# Nanobody variants against a methyltransferase

The target was a methyltransferase, possibly a single domain of the full protein. Its site was a face of β-strands bordered by loops, where hydrophobic patches lay among charged side chains.

Target sequence: MSGQETAREFTSQMAVRRGRWRLYVALLGTTERWPEHSFNRALPVPTFTERADALSALGFELLPGAEWTWTEDSETHGDPSSAVLLIAETRVRSRAGVGA

Starting nanobody (VHH): EVQLVESGGGVVQPGGSLRLSCAASGFDFGYYAVYWYRQAAGIERELIASILGSSLTLYADSVKGRFTISRDNSENTMYLQMNSLRAEDTGLYYCVKNDGDDGIPSSDDEYLHWGQGTLVTVSS

Predicted starting complex, target first:
Amino acid sequence: MSGQETAREFTSQMAVRRGRWRLYVALLGTTERWPEHSFNRALPVPTFTERADALSALGFELLPGAEWTWTEDSETHGDPSSAVLLIAETRVRSRAGVGA
Amino acid sequence: EVQLVESGGGVVQPGGSLRLSCAASGFDFGYYAVYWYRQAAGIERELIASILGSSLTLYADSVKGRFTISRDNSENTMYLQMNSLRAEDTGLYYCVKNDGDDGIPSSDDEYLHWGQGTLVTVSS
């Protein structure tokens, strides 16, 4: 493709519901279960180090230059009085020694 | 009772387009992540797209840029717009609801509720 060797990249997301942040790597197009980690708290929001450590333990790392970005939405579409859905996401790849 | 009913499948030529629909009932549709899976003959089911909320989407690399998942919570309906179809896209397409208690995307098969599927055939 663009002259760079391509490791397969994935999206990792982190979201909070029911008082608990859950971080996962979405493995679309495969039959494998998504790696995930649960932080047993709503506050404080998991730190950058905690997120990186969780990803590393799951076998992943952020792509060079990747940052966490946030999206918010109403939990009930079209109802601005409903709770706010918060998701952070980033781009990751498998750690060293992993093929495609 | 949770129900998911797919429609819009059919026969289309390579390069063509189809729009699949999934009518949902029996649950708080806007709270849960919902998915499209597909299954070609002789291959395991494959998660190809998911949506949480109105716009938080994920796509398998094989469909990214060609397929668009969307939802209309006022009509309890999810859609899959499929463009630039290829022979490899032939298969049975399923609407799937995540049954996890927090509604956030998960791959845990024990917590998936499946529709019956709609057939897409891409052939000349």
């Amino acid at each position: 493709m663009s002259g760079q060797e391509t490791a397969r990249e994935f999206t990792s997301q982190m979201a909070v519901r029911r008082g608990r942040w859950r971080l996962y790597v979405a493995l679309l197009g495969t039959t494998e279960r998504w790696p995930e980690h649960s932080f047993n708290r709503a506050l404080p929001v998991p730190t950058f180090t905690e997120r990186a450590d969780a990803l590393s333990a799951l076998g992943f790392e952020l792509l060079p230059g990747a940052e966490w970005t946030w999206t918010e939405d109403s939990e009930t579409h079209g109802d601005p009085s409903s709770a706010v859905l918060l998701i952070a996401e980033t781009r990751v790849r498998s750690r060293a020694g992993v093929g495609a | 009772e949770v129900q998911l009913v797919e429609s819009g499948g059919g026969v289309v030529q390579p390069g063509g387009s189809l729009r699949l629909s999934c009518a949902a009932s029996g649950f708080d549709f806007g709270y849960y992540a919902v998915y499209w899976y597909r299954q070609a003959a002789g291959i395991e089911r494959e998660l190809i797209a998911s949506i949480l909320g109105s716009s938080l989407t994920l796509y398998a690399d094989s469909v990214k840029g060609r397929f668009t998942i969307s939802r209309d919570n006022s009509e309890n309906t999810m859609y899959l717009q499929m463009n630039s179809l290829r022979a490899e896209d032939t298969g049975l397409y399923y609407c799937v609801k995540n049954d996890g208690d927090d509604g956030i995307p998960s791959s845990d098969d024990e917590y998936l509720h499946w529709g019956q599927g709609t057939l897409v055939t891409v052939s000349s």

In the starting model, the binder's CDR2 loop lay against target Asp73, Leu85 and Ile87, while CDR1 reached Arg17 and Glu75. CDR3 stretched from target Arg17 and Arg22 to Trp34, and the framework met the target loop around Leu28. Numbering is sequential along each chain and follows no antibody scheme.

All structures, and every gain, loss or unchanged result, were computed rather than measured. Each variant was built from and compared with the baseline, the best design up to that point.

## 1. Lysine in place of Gly53

With lysine in place of Gly53 in CDR2, predicted affinity fell sharply. The glycine had only grazed target Asp73, and the variant could not be placed reliably on the target. Although lysine might have paired with that aspartate, there was probably too little room for it.

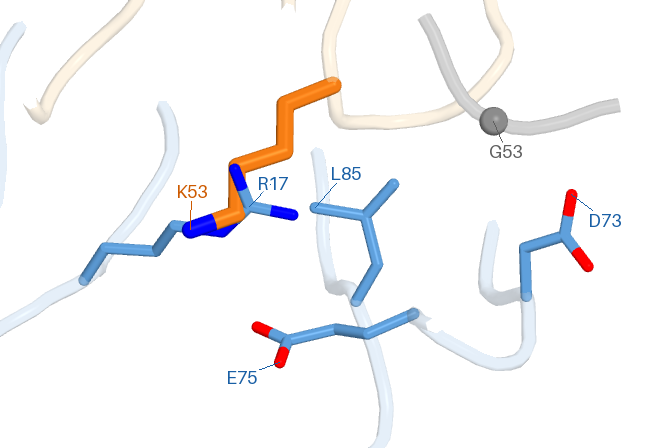
Lysine in place of Gly53, overlaid on the earlier pose, with the old residue gray, the new one orange, and target Arg17, Asp73, Glu75 and Leu85 blue. In every panel, a dashed line is a polar contact in that particular model; the text counts only contacts that most of the models share.

## 2. Tyrosine in place of Ser54

Tyrosine in place of Ser54 in CDR2 caused a large decrease in predicted affinity. The serine had hydrogen-bonded to target Asp73 through both backbone and side chain while resting against His77. No dependable binding arrangement emerged with tyrosine, whose ring probably held its hydroxyl too far out to serve the same purpose.

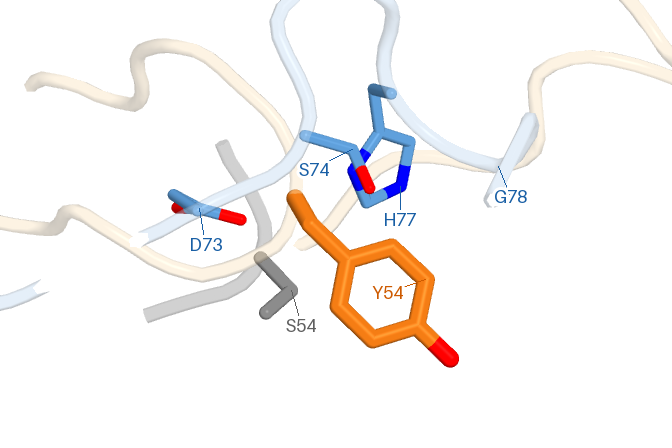
Tyrosine in place of Ser54, beside target Asp73, Ser74, His77 and Gly78.

## 3. Valine in place of Leu56

Predicted affinity rose with valine in place of Leu56 in CDR2. Leucine had touched target Ile87; valine kept that contact and added Thr71, while binder Leu58 gained contact with target Ala26. A shorter side chain, branched close to the backbone, seemed to fit these strands better. This variant became the baseline.

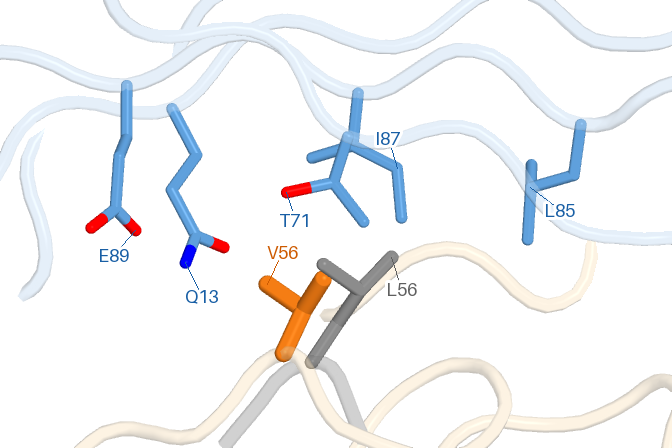
Valine in place of Leu56, near target Thr71, Leu85 and Ile87.

## 4. Valine in place of Tyr31

The variant with valine in place of Tyr31 in CDR1 came out far behind in the prediction. The backbone hydrogen bond to target Arg17 survived, but tyrosine's packing against Arg17 and Glu75 disappeared. A broad ring can lie along such long charged side chains, and valine was probably too short to do so.

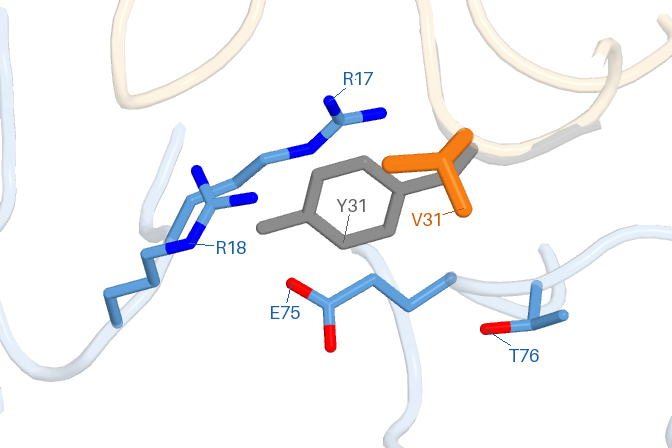
Valine in place of Tyr31, with target Arg17, Arg18, Glu75 and Thr76.

## 5. Glutamate in place of Asp102

With glutamate in place of Asp102 in CDR3, the modelled interface deteriorated. Both acids formed a salt bridge with target Arg22, but glutamate leaned against that residue and gave up aspartate's packing and backbone hydrogen bond with Arg17. The extra length may have drawn the loop away from Arg17, although contacts also changed elsewhere.

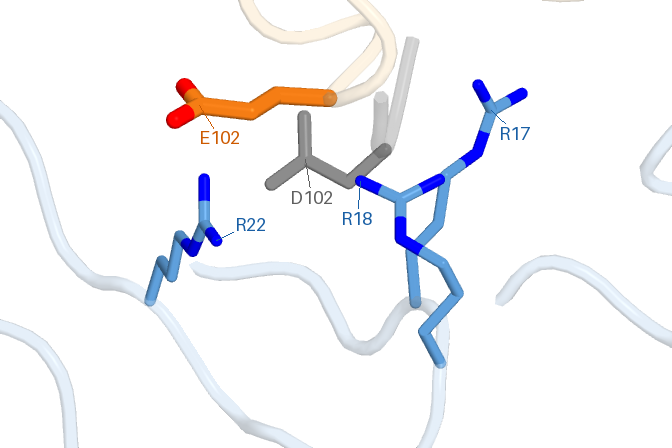
Glutamate in place of Asp102, among target Arg17, Arg18 and Arg22.

## 6. Lysine in place of Asp108

Lysine in place of Asp108 in CDR3 left predicted affinity essentially unchanged. A salt bridge with target Arg33 gave way to one with Glu36, and the new positive charge sat close to Arg33. With target partners of either sign nearby, the gain may have offset the losses. The baseline kept aspartate.

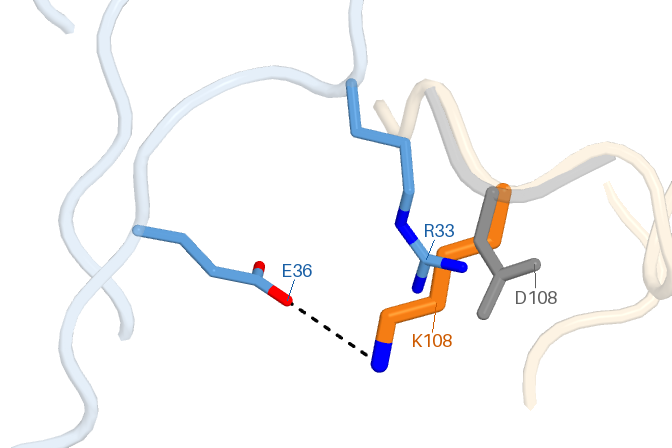
Lysine in place of Asp108, with target Arg33 and Glu36.

## 7. Lysine in place of Ser107

The variant with lysine in place of Ser107 in CDR3 finished about level in the prediction. Lysine kept the packing against target Arg33 and Trp34, added Thr31, and hydrogen-bonded to the backbone of Thr31 instead of Trp34. This looked like an even exchange along the same target loop, and it was not carried forward.

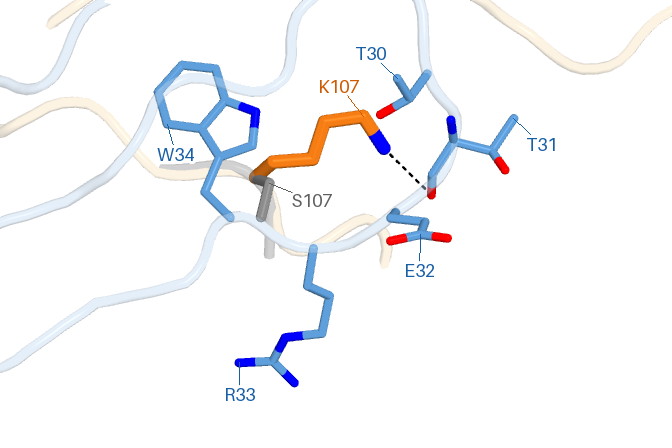
Lysine in place of Ser107, along the target stretch from Thr30 to Trp34.

## 8. Tyrosine in place of Leu58

Predicted affinity decreased with tyrosine in place of Leu58 in CDR2. In the baseline, leucine had nestled among target Thr11, Gln13, Ala26, Leu28 and Trp34. The variant adopted a different pose, with tyrosine against Leu28 and Gly29, suggesting that the larger, more polar ring did not fit the space leucine had filled.

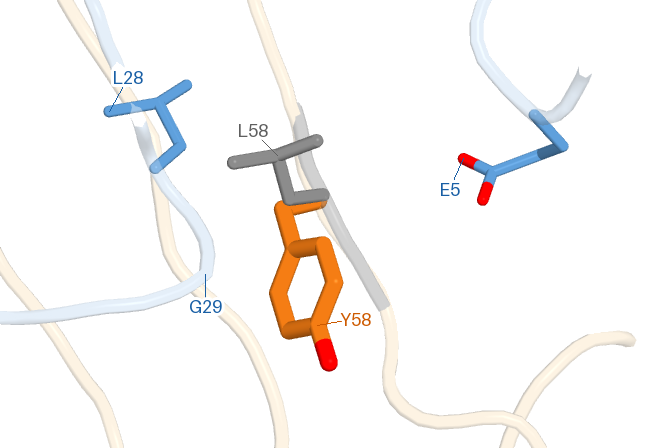
Tyrosine in place of Leu58, with the old binder overlaid on the new pose near target Glu5, Leu28 and Gly29.

## 9. Arginine in place of Tyr31

With arginine in place of Tyr31 in CDR1, predicted affinity fell. Arginine formed a salt bridge with target Glu75 but lost the packing and backbone hydrogen bond with Arg17. Binder Asp102 also lost its backbone bond to target Arg17, and binder Asp108 its salt bridge with target Arg33. The new charge pair apparently could not make up for these losses.

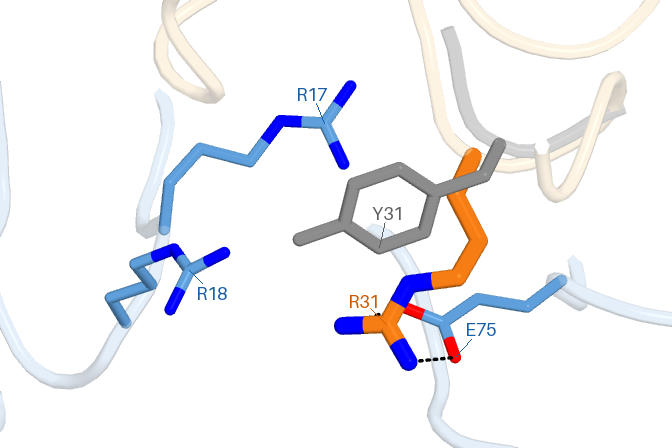
Arginine in place of Tyr31, beside target Arg17, Arg18 and Glu75.

## 10. Replacements at Tyr31, Val56 and Ile104

This variant combined tryptophan in place of Tyr31, glutamate in place of Val56 and tryptophan in place of Ile104, and predicted affinity decreased steeply. No trustworthy pose was obtained. In the baseline, Ile104 in CDR3 had lain among target Ala15, Arg17, Arg22 and Tyr24. Crowding by either tryptophan was plausible, as was a penalty for putting charge against target Ile87, but the effects could not be separated.

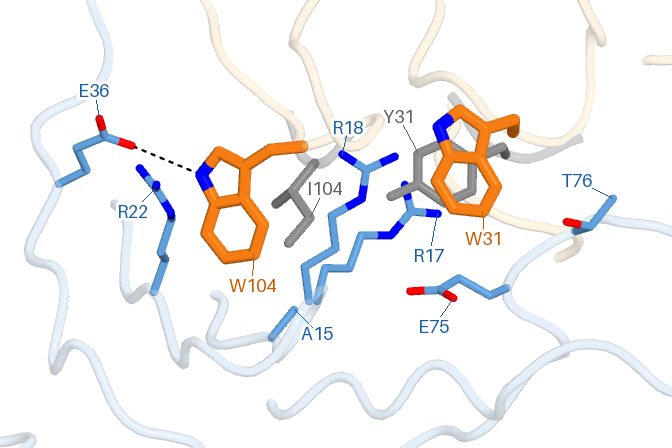
Tryptophan in place of both Ile104 and Tyr31, near target Ala15, Arg17, Arg22 and Glu75.

## 11. Tyrosine in place of Leu52

Predicted affinity held steady with tyrosine in place of Leu52 in CDR2. The ring preserved contact with target Leu85 and Ile87 and added packing and a hydrogen bond with Arg17, while binder Asn73 lost its hydrogen bond to target His77. The cost of taking the hydroxyl out of water may have cancelled the gain. Leucine stayed in the baseline.

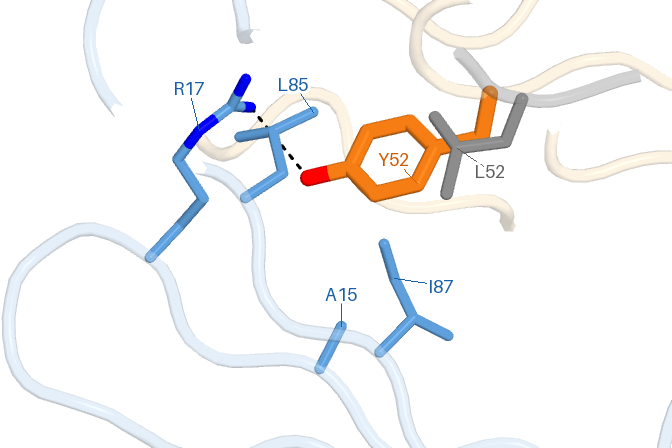
Tyrosine in place of Leu52, with target Ala15, Arg17, Leu85 and Ile87.

## 12. Glutamine in place of Val56

Glutamine in place of Val56 in CDR2 came out behind in the prediction. It still touched target Ile87, but a hydrogen bond to Thr71 replaced valine's packing there. Together with the leucine comparison, this suggested that a compact nonpolar side chain suited the spot better than a longer one, even one that could hydrogen-bond.

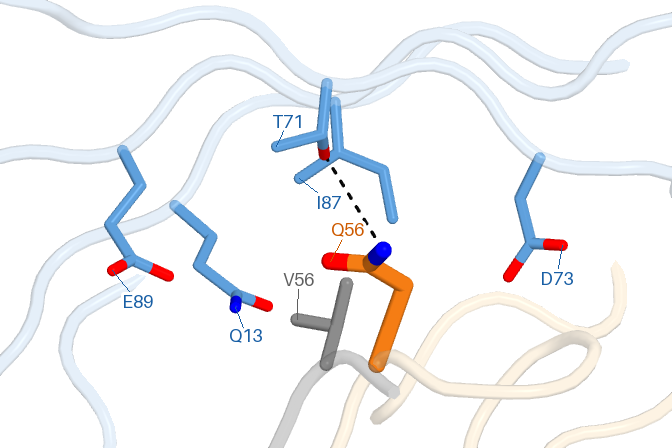
Glutamine in place of Val56, near target Thr71, Asp73 and Ile87.

## 13. Replacements at Leu52, Thr57 and Ser107

With tyrosine in place of Leu52, leucine in place of Thr57 and phenylalanine in place of Ser107, the modelled interface deteriorated greatly. Tyrosine made the same contacts as in variant 11. Also in CDR2, Thr57 had brushed target Gln13, whereas leucine found no lasting partner. Phenylalanine touched target Trp34 but lost serine's hydrogen bond to it and the contact with Arg33. Binder Ile104 also lost its backbone bond to target Arg22. Since tyrosine alone had been neutral, the other replacements or the combination were the likelier cause.

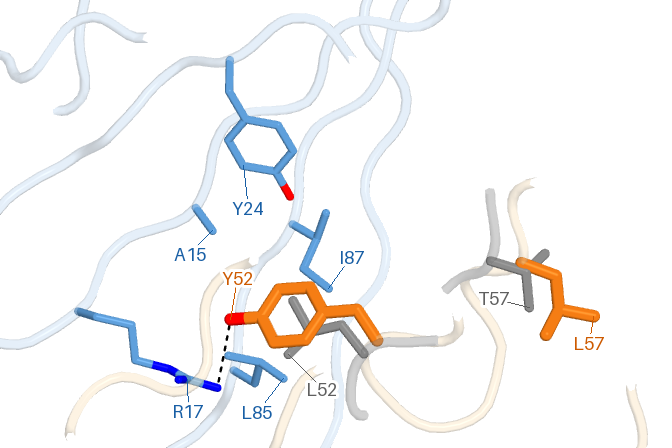
Tyrosine in place of Leu52 and leucine in place of Thr57, with target Ala15, Arg17, Tyr24, Leu85 and Ile87.

## 14. Phenylalanine in place of Leu52

With phenylalanine in place of Leu52 in CDR2, predicted affinity increased. The ring retained target Leu85 and Ile87 and extended to Ala15. Set beside the neutral tyrosine result, this suggested that the hydrophobic patch rewarded a ring without a polar tip. The variant became the baseline, carrying Phe52 and Val56.

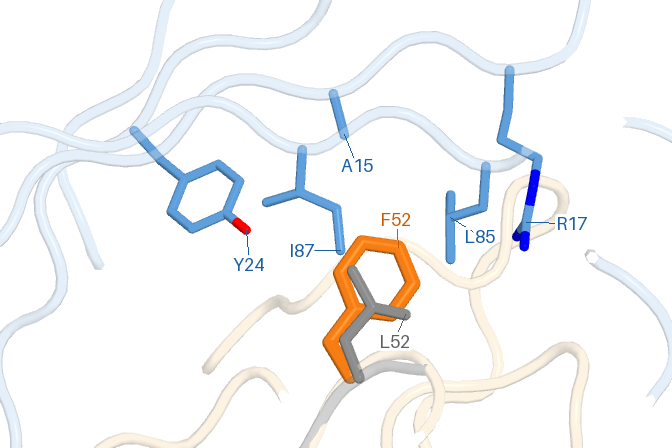
Phenylalanine in place of Leu52, near target Ala15, Leu85 and Ile87.

## 15. Methionine in place of Gly53

Methionine in place of Gly53 in CDR2 brought a large fall in predicted affinity. Glycine had made only glancing contact with target Asp73 and Leu85; methionine lay against Arg17, and the binder shifted. Despite some new contacts elsewhere, binder Phe52 lost target Ala15 and Leu85, and binder Asp102 lost its backbone bond to target Arg17. As with lysine, a long side chain here probably kept CDR2 from sitting closely.

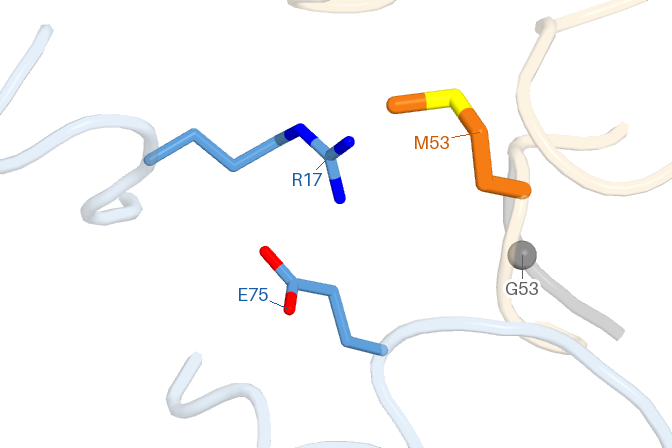
Methionine in place of Gly53, with the old binder overlaid on the new pose near target Arg17 and Glu75.

## 16. Replacements at Phe52, Asp102 and Gly103

Leucine in place of Phe52, serine in place of Asp102 and leucine in place of Gly103 together improved the modelled interface. Binder position 52 gave up target Ala15 but kept Leu85 and Ile87. In CDR3, Leu103 covered target Ala15 and Arg17, where glycine had scarcely reached Arg17. Ser102 hydrogen-bonded to target Arg17, and the salt bridge with target Arg22 passed to binder Asp101.

Binder Ile104 lost its packing with target Ala15 and Arg17 and its backbone bond to Arg22, while the framework gained contacts with target Thr30 and Thr31. CDR3 seemed to have redistributed its roles, though no single replacement could be credited. All three entered the baseline.

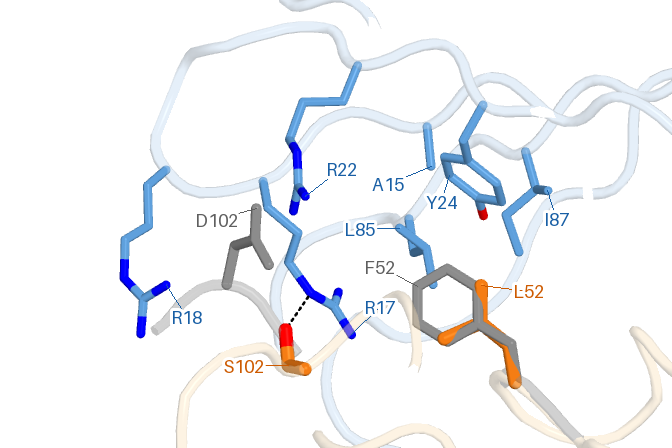
Leucine in place of Phe52 and serine in place of Asp102, near target Ala15, Arg17, Arg22, Leu85 and Ile87.

## 17. Isoleucine in place of Pro105

Predicted affinity fell sharply with isoleucine in place of Pro105 in CDR3. Both residues touched target Trp34, so the local contacts did not explain the result. Elsewhere, binder Ser102 lost its hydrogen bond to target Arg17, and binder Asp101 gained a salt bridge with target Arg18. Proline's restricted backbone may have been holding the loop in shape.

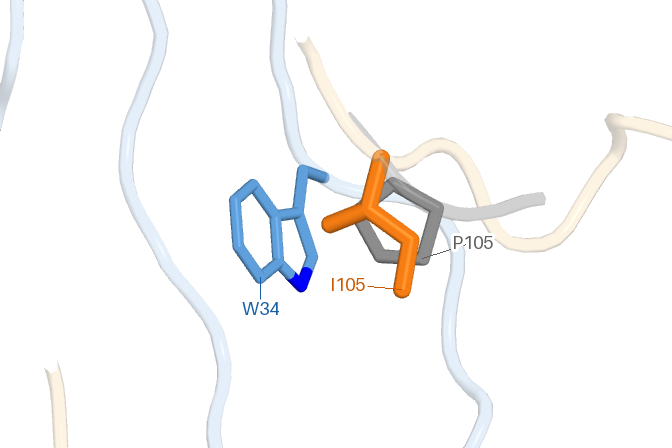
Isoleucine in place of Pro105, beside target Trp34.

## 18. Tryptophan in place of Asp101

The variant with tryptophan in place of Asp101 in CDR3 came out far behind in the prediction. Aspartate had formed a salt bridge with target Arg22, despite lying near the like-charged Glu36. Tryptophan spread across target Arg17, Arg18 and Arg22, but that packing apparently mattered less than a negative charge beside this basic cluster.

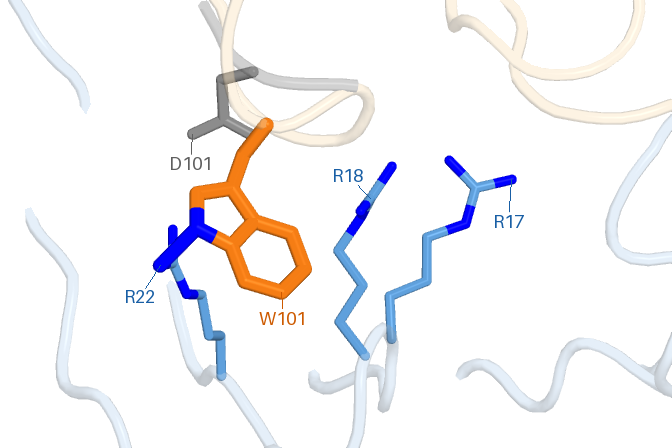
Tryptophan in place of Asp101, among target Arg17, Arg18 and Arg22.

## The best design and what the predictions favored

Variant 16 was the best overall, with predicted affinity far above that of the starting design. It differed from the start by valine in place of Leu56, serine in place of Asp102 and leucine in place of Gly103.

Final sequence: EVQLVESGGGVVQPGGSLRLSCAASGFDFGYYAVYWYRQAAGIERELIASILGSSVTLYADSVKGRFTISRDNSENTMYLQMNSLRAEDTGLYYCVKNDGDSLIPSSDDEYLHWGQGTLVTVSS

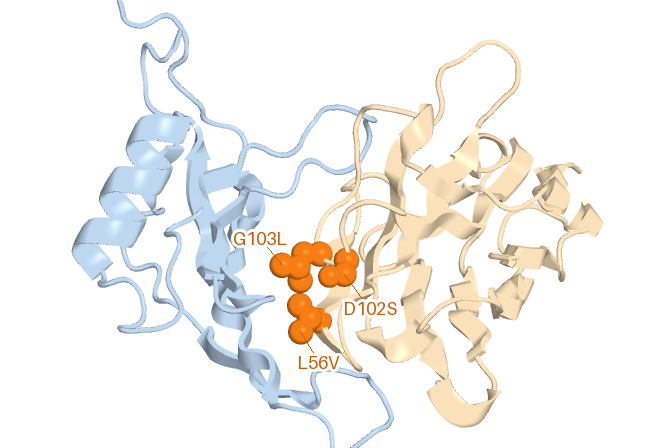
The whole final complex, with the target pale blue, the binder pale orange and the side chains that differ from the start as orange spheres.

On the target's strands, the predictions favored closely fitted hydrophobic side chains from CDR2: valine at 56 against target Thr71 and Ile87, and leucine at 58 between target Thr11 and the Leu28 loop. At binder position 52, over target Leu85 and Ile87, phenylalanine was preferred as a single replacement, though the best combination carried leucine. Near target Asp73, the models favored keeping the binder's small Gly53 and hydrogen-bonding Ser54.

Around target Arg17 and Arg22, they favored binder Tyr31 and a CDR3 that supplied an acid, best seen with Asp101 followed by Ser102 and Leu103. Binder Pro105 was preferred against target Trp34, while positions 107 and 108 each tolerated lysine. The predictions argued against bulk at binder positions 53 and 54, larger polar side chains at 56 and 58, and giving up the ring at 31, the proline at 105 or the charge at 101.